# Mutating a minibinder against a STAS domain-containing protein

The target was a STAS domain-containing protein from Sporomusaceae.

Target sequence: MSILVKSDFEQVHINIGGDVCQEHIEFLKNKMLDHLQYGYRRIVLNLNAVGSCHAHALAMLSYVQYRMLTCDGELIIEDEQGIMEELVQA

Starting binder sequence: MRRFSRRDRRLAIRLAREIAELLGDSRGFQEIIEELERAESDEEFLKIMKKLRKQFFKAYIEEDPYGDGGFSKKVKAFLKLLWRFVQIIQKFRA

Predicted starting complex, target first:
């Protein structure tokens, strides 16, 4: 799993590449929550370069979205390849 | 600013009803869904969808987040509907 983080005044962009395995899920969760704690209220998670994603990512992303929404922010998922649909169907 | 198609509006309402059924409607979801059905503008529709999104994720976390393997189907079904609902919100903003 590769990760590239770029932030601007308004939001954080997190670009993920390769495979998101079970052992990566806690790290990715904490990375996003750290940005929320810093004060960012919009996180854009780009999954366009992801090849495969562990099913537990769905629950993790749902928890992060809850945390973001509680602070009047949001998690936005960019997913041209349909990785989220694959997780939903699995 | 992108418009909601009639298909997207119908799908969003259907997803909201299905999610509310899985959660049990004791939390007042039916009233908010009725507001969604009556919305006259895309801006009002989006605002109500965002209100439902927040309440749906809150309800998910307040239920047992550790759903066991025997009932992971219910949790998966709920999350499938919920993220499809979110996807419609994101389409509008694109």
């Amino acid at each position: 799993m590769s990760i590239l983080v770029k932030s601007d005044f308004e939001q954080v962009h997190i670009n993920i590449g390769g495979d998101v395995c079970q052992e990566h899920i806690e790290f990715l969760k904490n990375k996003m929550l750290d940005h929320l704690q810093y004060g960012y209220r919009r996180i854009v998670l780009n999954l366009n370069a992801v090849g495969s994603c562990h099913a537990h990512a769905l629950a993790m992303l749902s928890y992060v979205q809850y945390r973001m929404l509680t602070c009047d922010g949001e998690l936005i998922i960019e997913d041209e390849q349909g990785i989220m649909e694959e997780l939903v169907q699995a | 600013m992108r418009r909601f198609s009639r298909r997207d509006r119908r799908l969003a309402i259907r997803l909201a009803r299905e999610i509310a059924e899985l959660l049990g409607d004791s939390r007042g979801f039916q009233e908010i869904i009725e507001e969604l059905e009556r919305a006259e503008s895309d801006e009002e529709f989006l605002k109500i969808m965002k209100k439902l999104r927040k309440q749906f994720f809150k309800a998910y976390i307040e239920e047992d987040p550790y759903g066991d393997g025997g009932f992971s189907k219910k949790v998966k079904a709920f999350l499938k509907l919920l993220w499809r609902f979110v996807q419609i919100i994101q389409k509008f903003r694109a």

Nothing here was measured; every structure and every effect on binding is a prediction.

## F57E, K80E and Q90N

In the starting design, the first reference, Phe57 lay against target Ser62, Gln65, Tyr66 and Leu69, and Lys80 against target Val88. Binder Gln90 touched target Ile76 and hydrogen-bonded to the backbone of neighbouring Ile77. For these mutations together, predicted binding was much lower. The variant could not be placed reliably on the target. Putting a charge where an aromatic ring had been was a plausible cause, though no mutation was isolated.

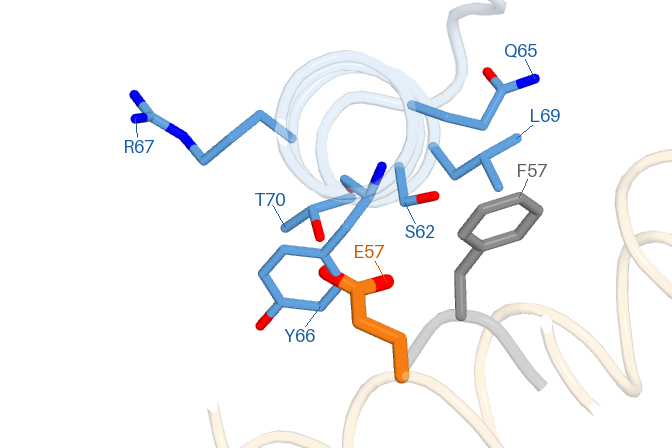
F57E overlaid on the reference pose (old side chain gray, new orange), with target Ser62, Gln65, Tyr66 and Leu69 in blue. Each close-up shows one of several predicted models, with close polar atoms joined by dashes; the text counts only contacts that most of the models share.

## Y60S, K80E and R93L

Binder Tyr60 touched target Ser62, Lys80 met target Val88, and Arg93 sat near the target's like-charged Arg42. Basically, this combination pushed predicted binding downward. Glu80 still met target Val88, but Ser60 only grazed target Ser62, and Leu93 target Glu74. Binder Lys54 also lost its salt bridge to target Asp72. These losses may have outweighed any relief of charge repulsion.

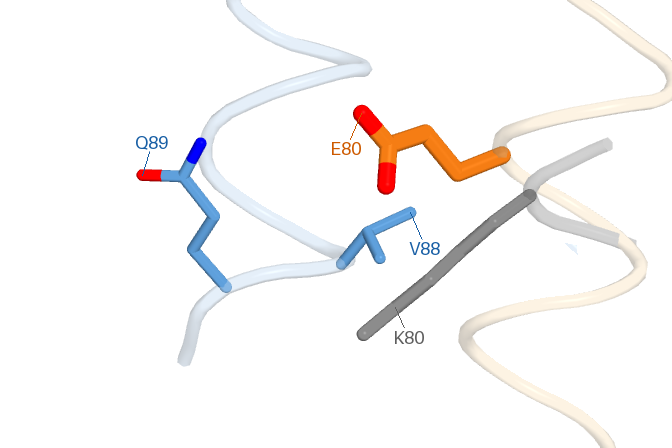
K80E beside target Val88 and Gln89.

## W83Q, Q90I and R93N

Binder Trp83 nestled among target Leu58, Leu61, Gln65, Ile77 and Met84 and hydrogen-bonded to target Ser62. It was replaced along with Gln90, bonded to the target backbone, and Arg93, near target Arg42. By the model's reckoning, the variant was a far weaker binder than the reference. No dependable complex emerged, perhaps because glutamine could not fill the largely hydrophobic tryptophan site and isoleucine has no polar side chain.

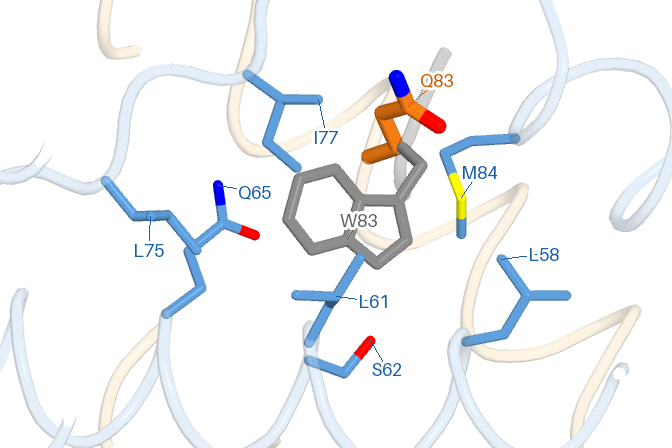
W83Q among target Leu58, Leu61, Ser62, Ile77 and Met84.

## L79W, K80V and W83V

On binder helix 4, Leu79 touched target Leu58, Lys80 touched target Val88, and Trp83 filled the site around target Leu61 and Ile77. For this trio, expected binding was far lower. The binder's placement was uncertain. Valine probably left much of the tryptophan site empty, and a new tryptophan one turn away evidently did not compensate.

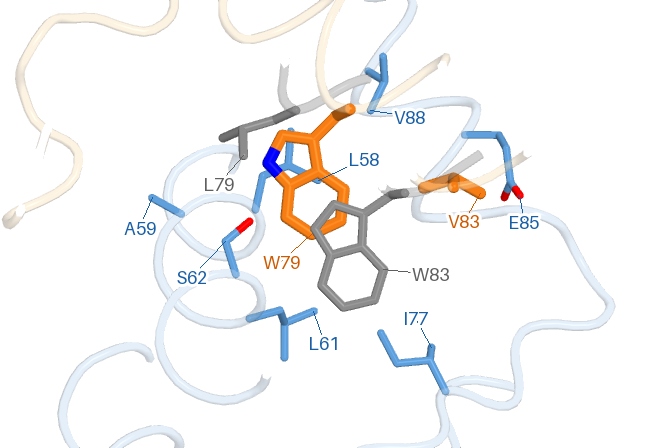
L79W and W83V near target Leu58, Ala59, Leu61 and Ile77.

## K54N, V86G and Q87K

Binder Lys54 rested on target Leu69 and paired with target Asp72, while Val86 and Gln87 only brushed target Gln65 and Glu85, respectively. The mutations pushed computed binding sharply downward. No trustworthy arrangement was found. Removing the salt bridge could have contributed, as could placing a flexible glycine within helix 4.

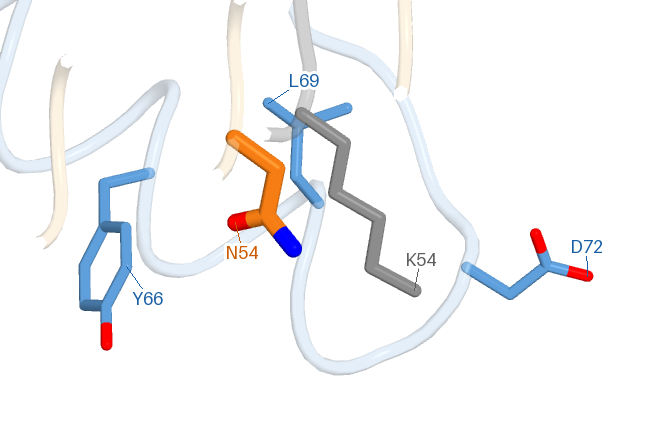
K54N near target Tyr66, Leu69 and Asp72.

## F57M

Phe57, on binder helix 3, spanned Ser62, Gln65, Tyr66 and Leu69 of a target helix. The model judged F57M a much weaker binder than the reference. Met57 kept target Gln65 and Tyr66 but lost both ends of that patch, and contacts along binder helix 4 shifted. A thin, flexible side chain apparently could not cover the surface as a flat ring did.

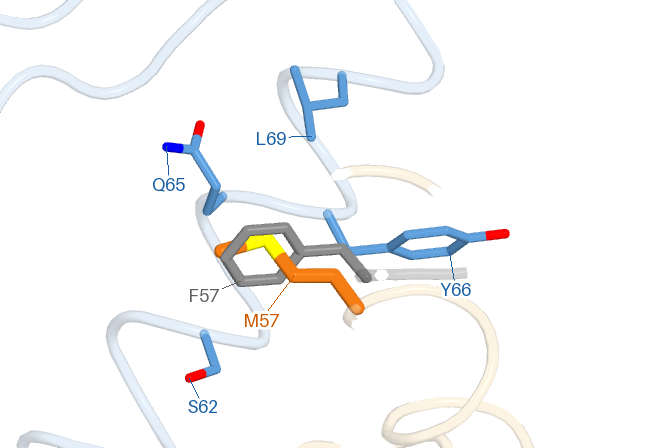
F57M against target Ser62, Gln65, Tyr66 and Leu69.

## K80Y

Binder Lys80 touched only target Val88. For K80Y, predicted binding to the target was higher, and the variant became the reference. Tyr80 lay across target Met84, Glu85 and Val88 and hydrogen-bonded to that glutamate. Binder Phe71 and Leu79 also gained contact with target His56 and Ala59, respectively. The broad ring probably covered this partly hydrophobic surface better than lysine had.

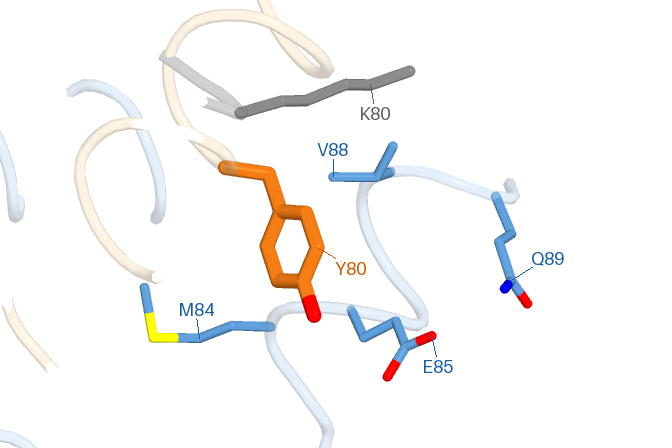
K80Y beside target Met84, Glu85 and Val88.

## Q90S

Binder Gln90 reached a target strand, touching Ile76 and bonding to the Ile77 backbone there. Basically, Q90S moved modelled binding downward. Ser90 scarcely reached target Ile76, and the hydrogen bond was gone. Although polar, serine was probably too short to bridge the gap.

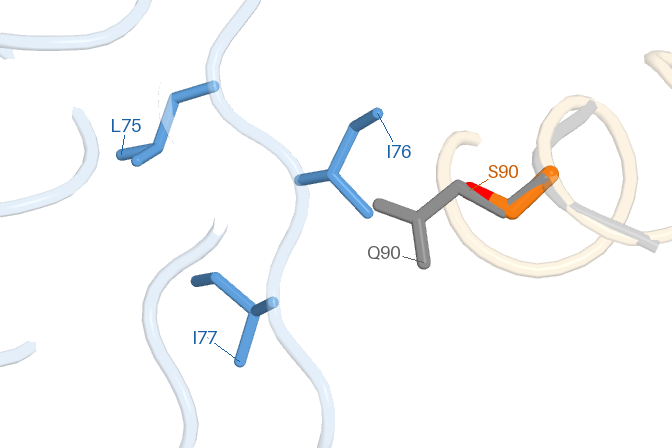
Q90S facing target Leu75, Ile76 and Ile77.

## I61V, W83Y and R93A

Binder Ile61 touched target Tyr63 and Tyr66, Trp83 bonded to target Ser62, and Arg93 now formed a salt bridge with target Glu74. By the model's reckoning, this variant bound far more weakly than the reference. Val61 kept only target Tyr66, and Ala93 made no lasting contact. Tyr83 touched target Met84 and bonded to target Asp79, but gave up most of the tryptophan's packing, a likely contributor to the drop.

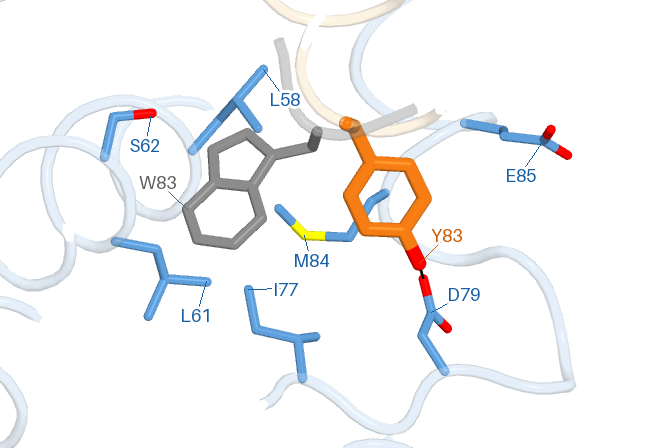
W83Y with target Leu61, Ser62, Ile77, Asp79 and Met84.

## L79I, Y80V and R93H

Binder Leu79 touched target Leu58 and Ala59, Tyr80 covered target Met84, Glu85 and Val88, and Arg93 paired with target Glu74. For this set, computed binding was much lower. Ile79 retained only target Leu58, Val80 only target Val88, and His93 formed no salt bridge. Reduced coverage may have combined with the poorer helix-forming tendency of beta-branched residues.

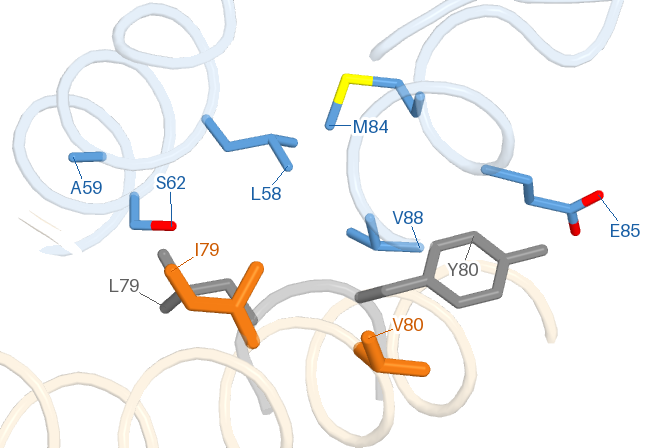
L79I and Y80V near target Leu58, Ala59, Met84, Glu85 and Val88.

## I61V, G69E and G70E

Binder Ile61 leaned on target Tyr63 and Tyr66, whereas Gly69 and Gly70, in a binder loop, had no stable partner on the target. Together the mutations pushed predicted binding upward, and this variant, still carrying K80Y, became the reference. Val61 kept both tyrosines, and neither glutamate engaged the target steadily. Binder Lys76 gained contact with target Leu58 and a hydrogen bond to the target's Leu87 backbone, while Tyr80 lost its bond to target Glu85. The contacts offered no clear explanation, although replacing glycines may have stiffened the loop.

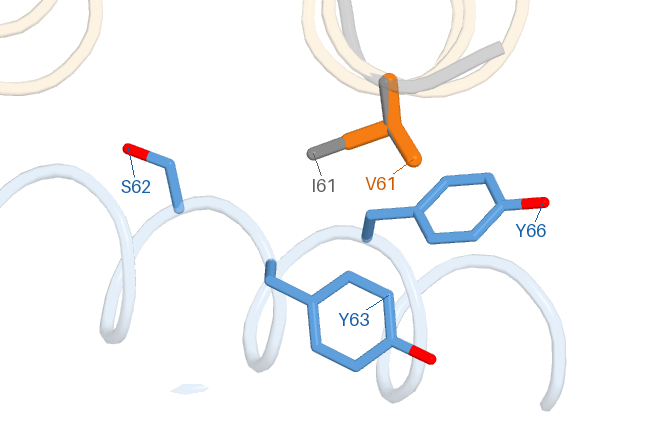
I61V beside target Ser62, Tyr63 and Tyr66.

## K54Y, Y60F and W83Y

Binder Lys54 paired with target Asp72, while Tyr60 and Trp83 both met target Ser62. The model rated this variant a far weaker binder than the reference. Tyr54 kept target Leu69 without the salt bridge, and Phe60 added target Ala59. Tyr83 again bonded to target Asp79 while losing target Leu61, Ser62, Gln65 and Leu75. The losses at binder positions 54 and 83 probably dominated.

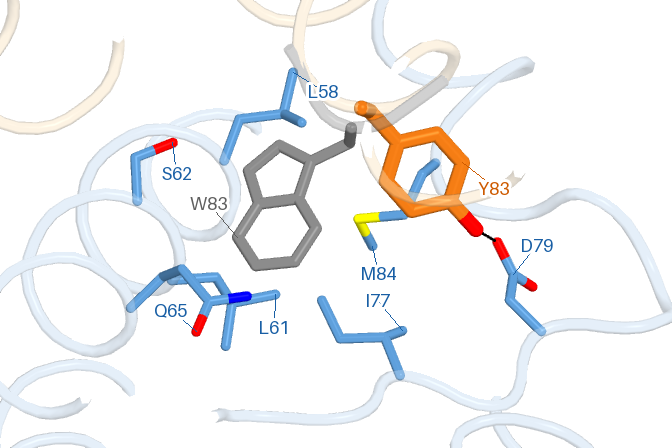
W83Y amid target Leu61, Ser62, Gln65, Ile77, Asp79 and Met84.

## F57L

Binder Phe57 still stretched from target Ser62 to Leu69. For F57L, predicted binding was far lower. Leu57 fell short of target Leu69, binder Lys54 lost its salt bridge, and binder Glu62 let go of target Tyr66. As with methionine, hydrophobicity seemed insufficient without the ring's shape and reach.

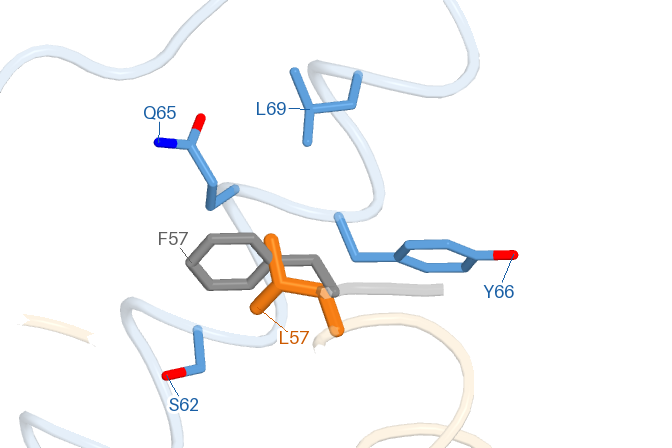
F57L against target Ser62, Gln65, Tyr66 and Leu69.

## W83Y

Binder Trp83 sat among target Leu61, Ser62, Gln65, Leu75, Ile77 and Met84. Basically, W83Y alone drove expected binding steeply downward. The model settled on no reliable complex. Tyrosine's smaller ring presumably could not reproduce the indole's packing together with its hydrogen bond to target Ser62.

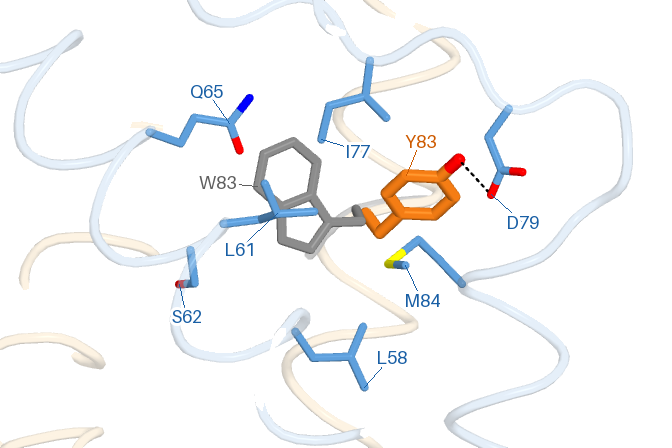
W83Y near target Leu61, Ser62, Gln65, Ile77 and Met84.

## Q87M

Binder Gln87 had no consistent contact with the target. By the model's reckoning, Q87M was about as good a binder as the reference, and it was not carried forward. Met87 reached target Ile77, but binder Lys76 lost its bond to the target's Leu87 backbone. The gain and loss may have cancelled.

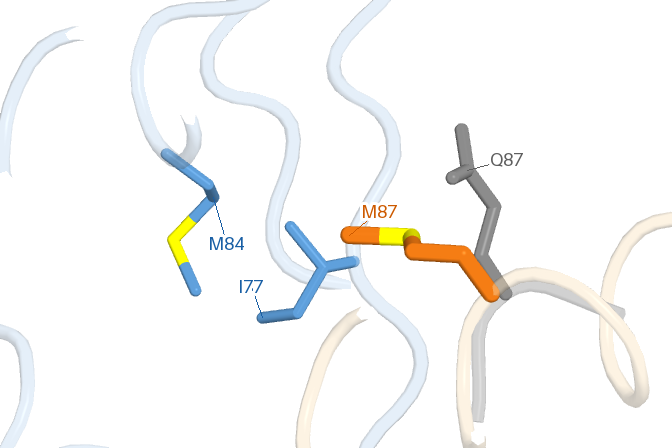
Q87M beside target Ile77 and Met84.

## F57L, W83Y and Q87M

Binder Phe57 lay along the target helix, Trp83 occupied the site around target Leu61, and Gln87 lacked a steady partner. For this combination, modelled binding was lower. Leu57 again missed target Leu69, and Met87 only skimmed target Ile77. Tyr83 touched target Leu58, Ile77, Met84 and Glu85 and bonded to target Asp79. Losing the original rings probably caused the decline, but the contacts did not establish why it was milder than with F57L or W83Y alone.

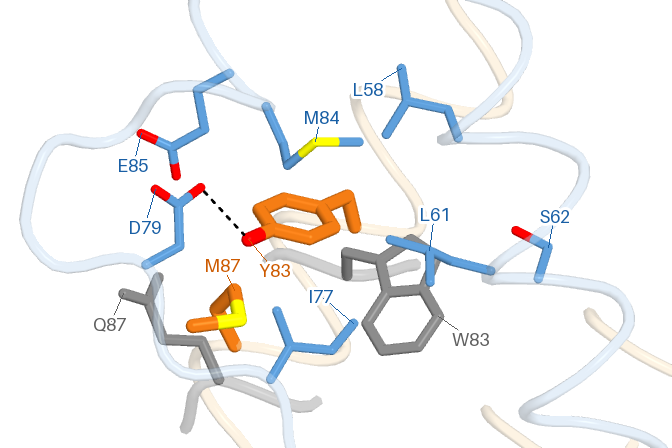
W83Y and Q87M with target Leu58, Ile77, Asp79, Met84 and Glu85.

## The design with I61V, G69E, G70E and K80Y

The best design overall carried these four mutations. It was predicted to bind better than the starting design, with a confidently modelled interface.

Final binder sequence: MRRFSRRDRRLAIRLAREIAELLGDSRGFQEIIEELERAESDEEFLKIMKKLRKQFFKAYVEEDPYGDEEFSKKVKAFLYLLWRFVQIIQKFRA

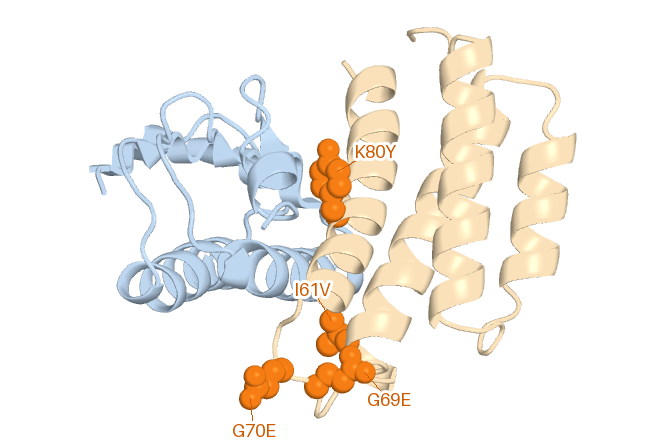
The final complex, with the target pale blue, the binder pale orange and the mutated side chains as orange spheres.

## What this target wants from a binder

The predictions favored aromatic side chains on binder helices 3 and 4. Phenylalanine suited position 57, spanning target Ser62 to Leu69. Tryptophan suited position 83, combining hydrophobic packing with a hydrogen bond to target Ser62. Tyrosine at 80 extended coverage over target Met84, Glu85 and Val88.

Around these anchors, the predictions favored glutamine at binder position 90, long enough to reach the target's Ile77 backbone. The salt bridge from binder Lys54 to target Asp72, leucine at 79, and valine at 61 with glutamates at 69 and 70 also appeared useful, though only combined mutations tested them.

The changes to avoid, by these predictions, were smaller or non-aromatic substitutes at binder positions 57 and 83, even conservative ones, and a short side chain at 90. An added hydrophobic contact at 87 brought no predicted gain by itself.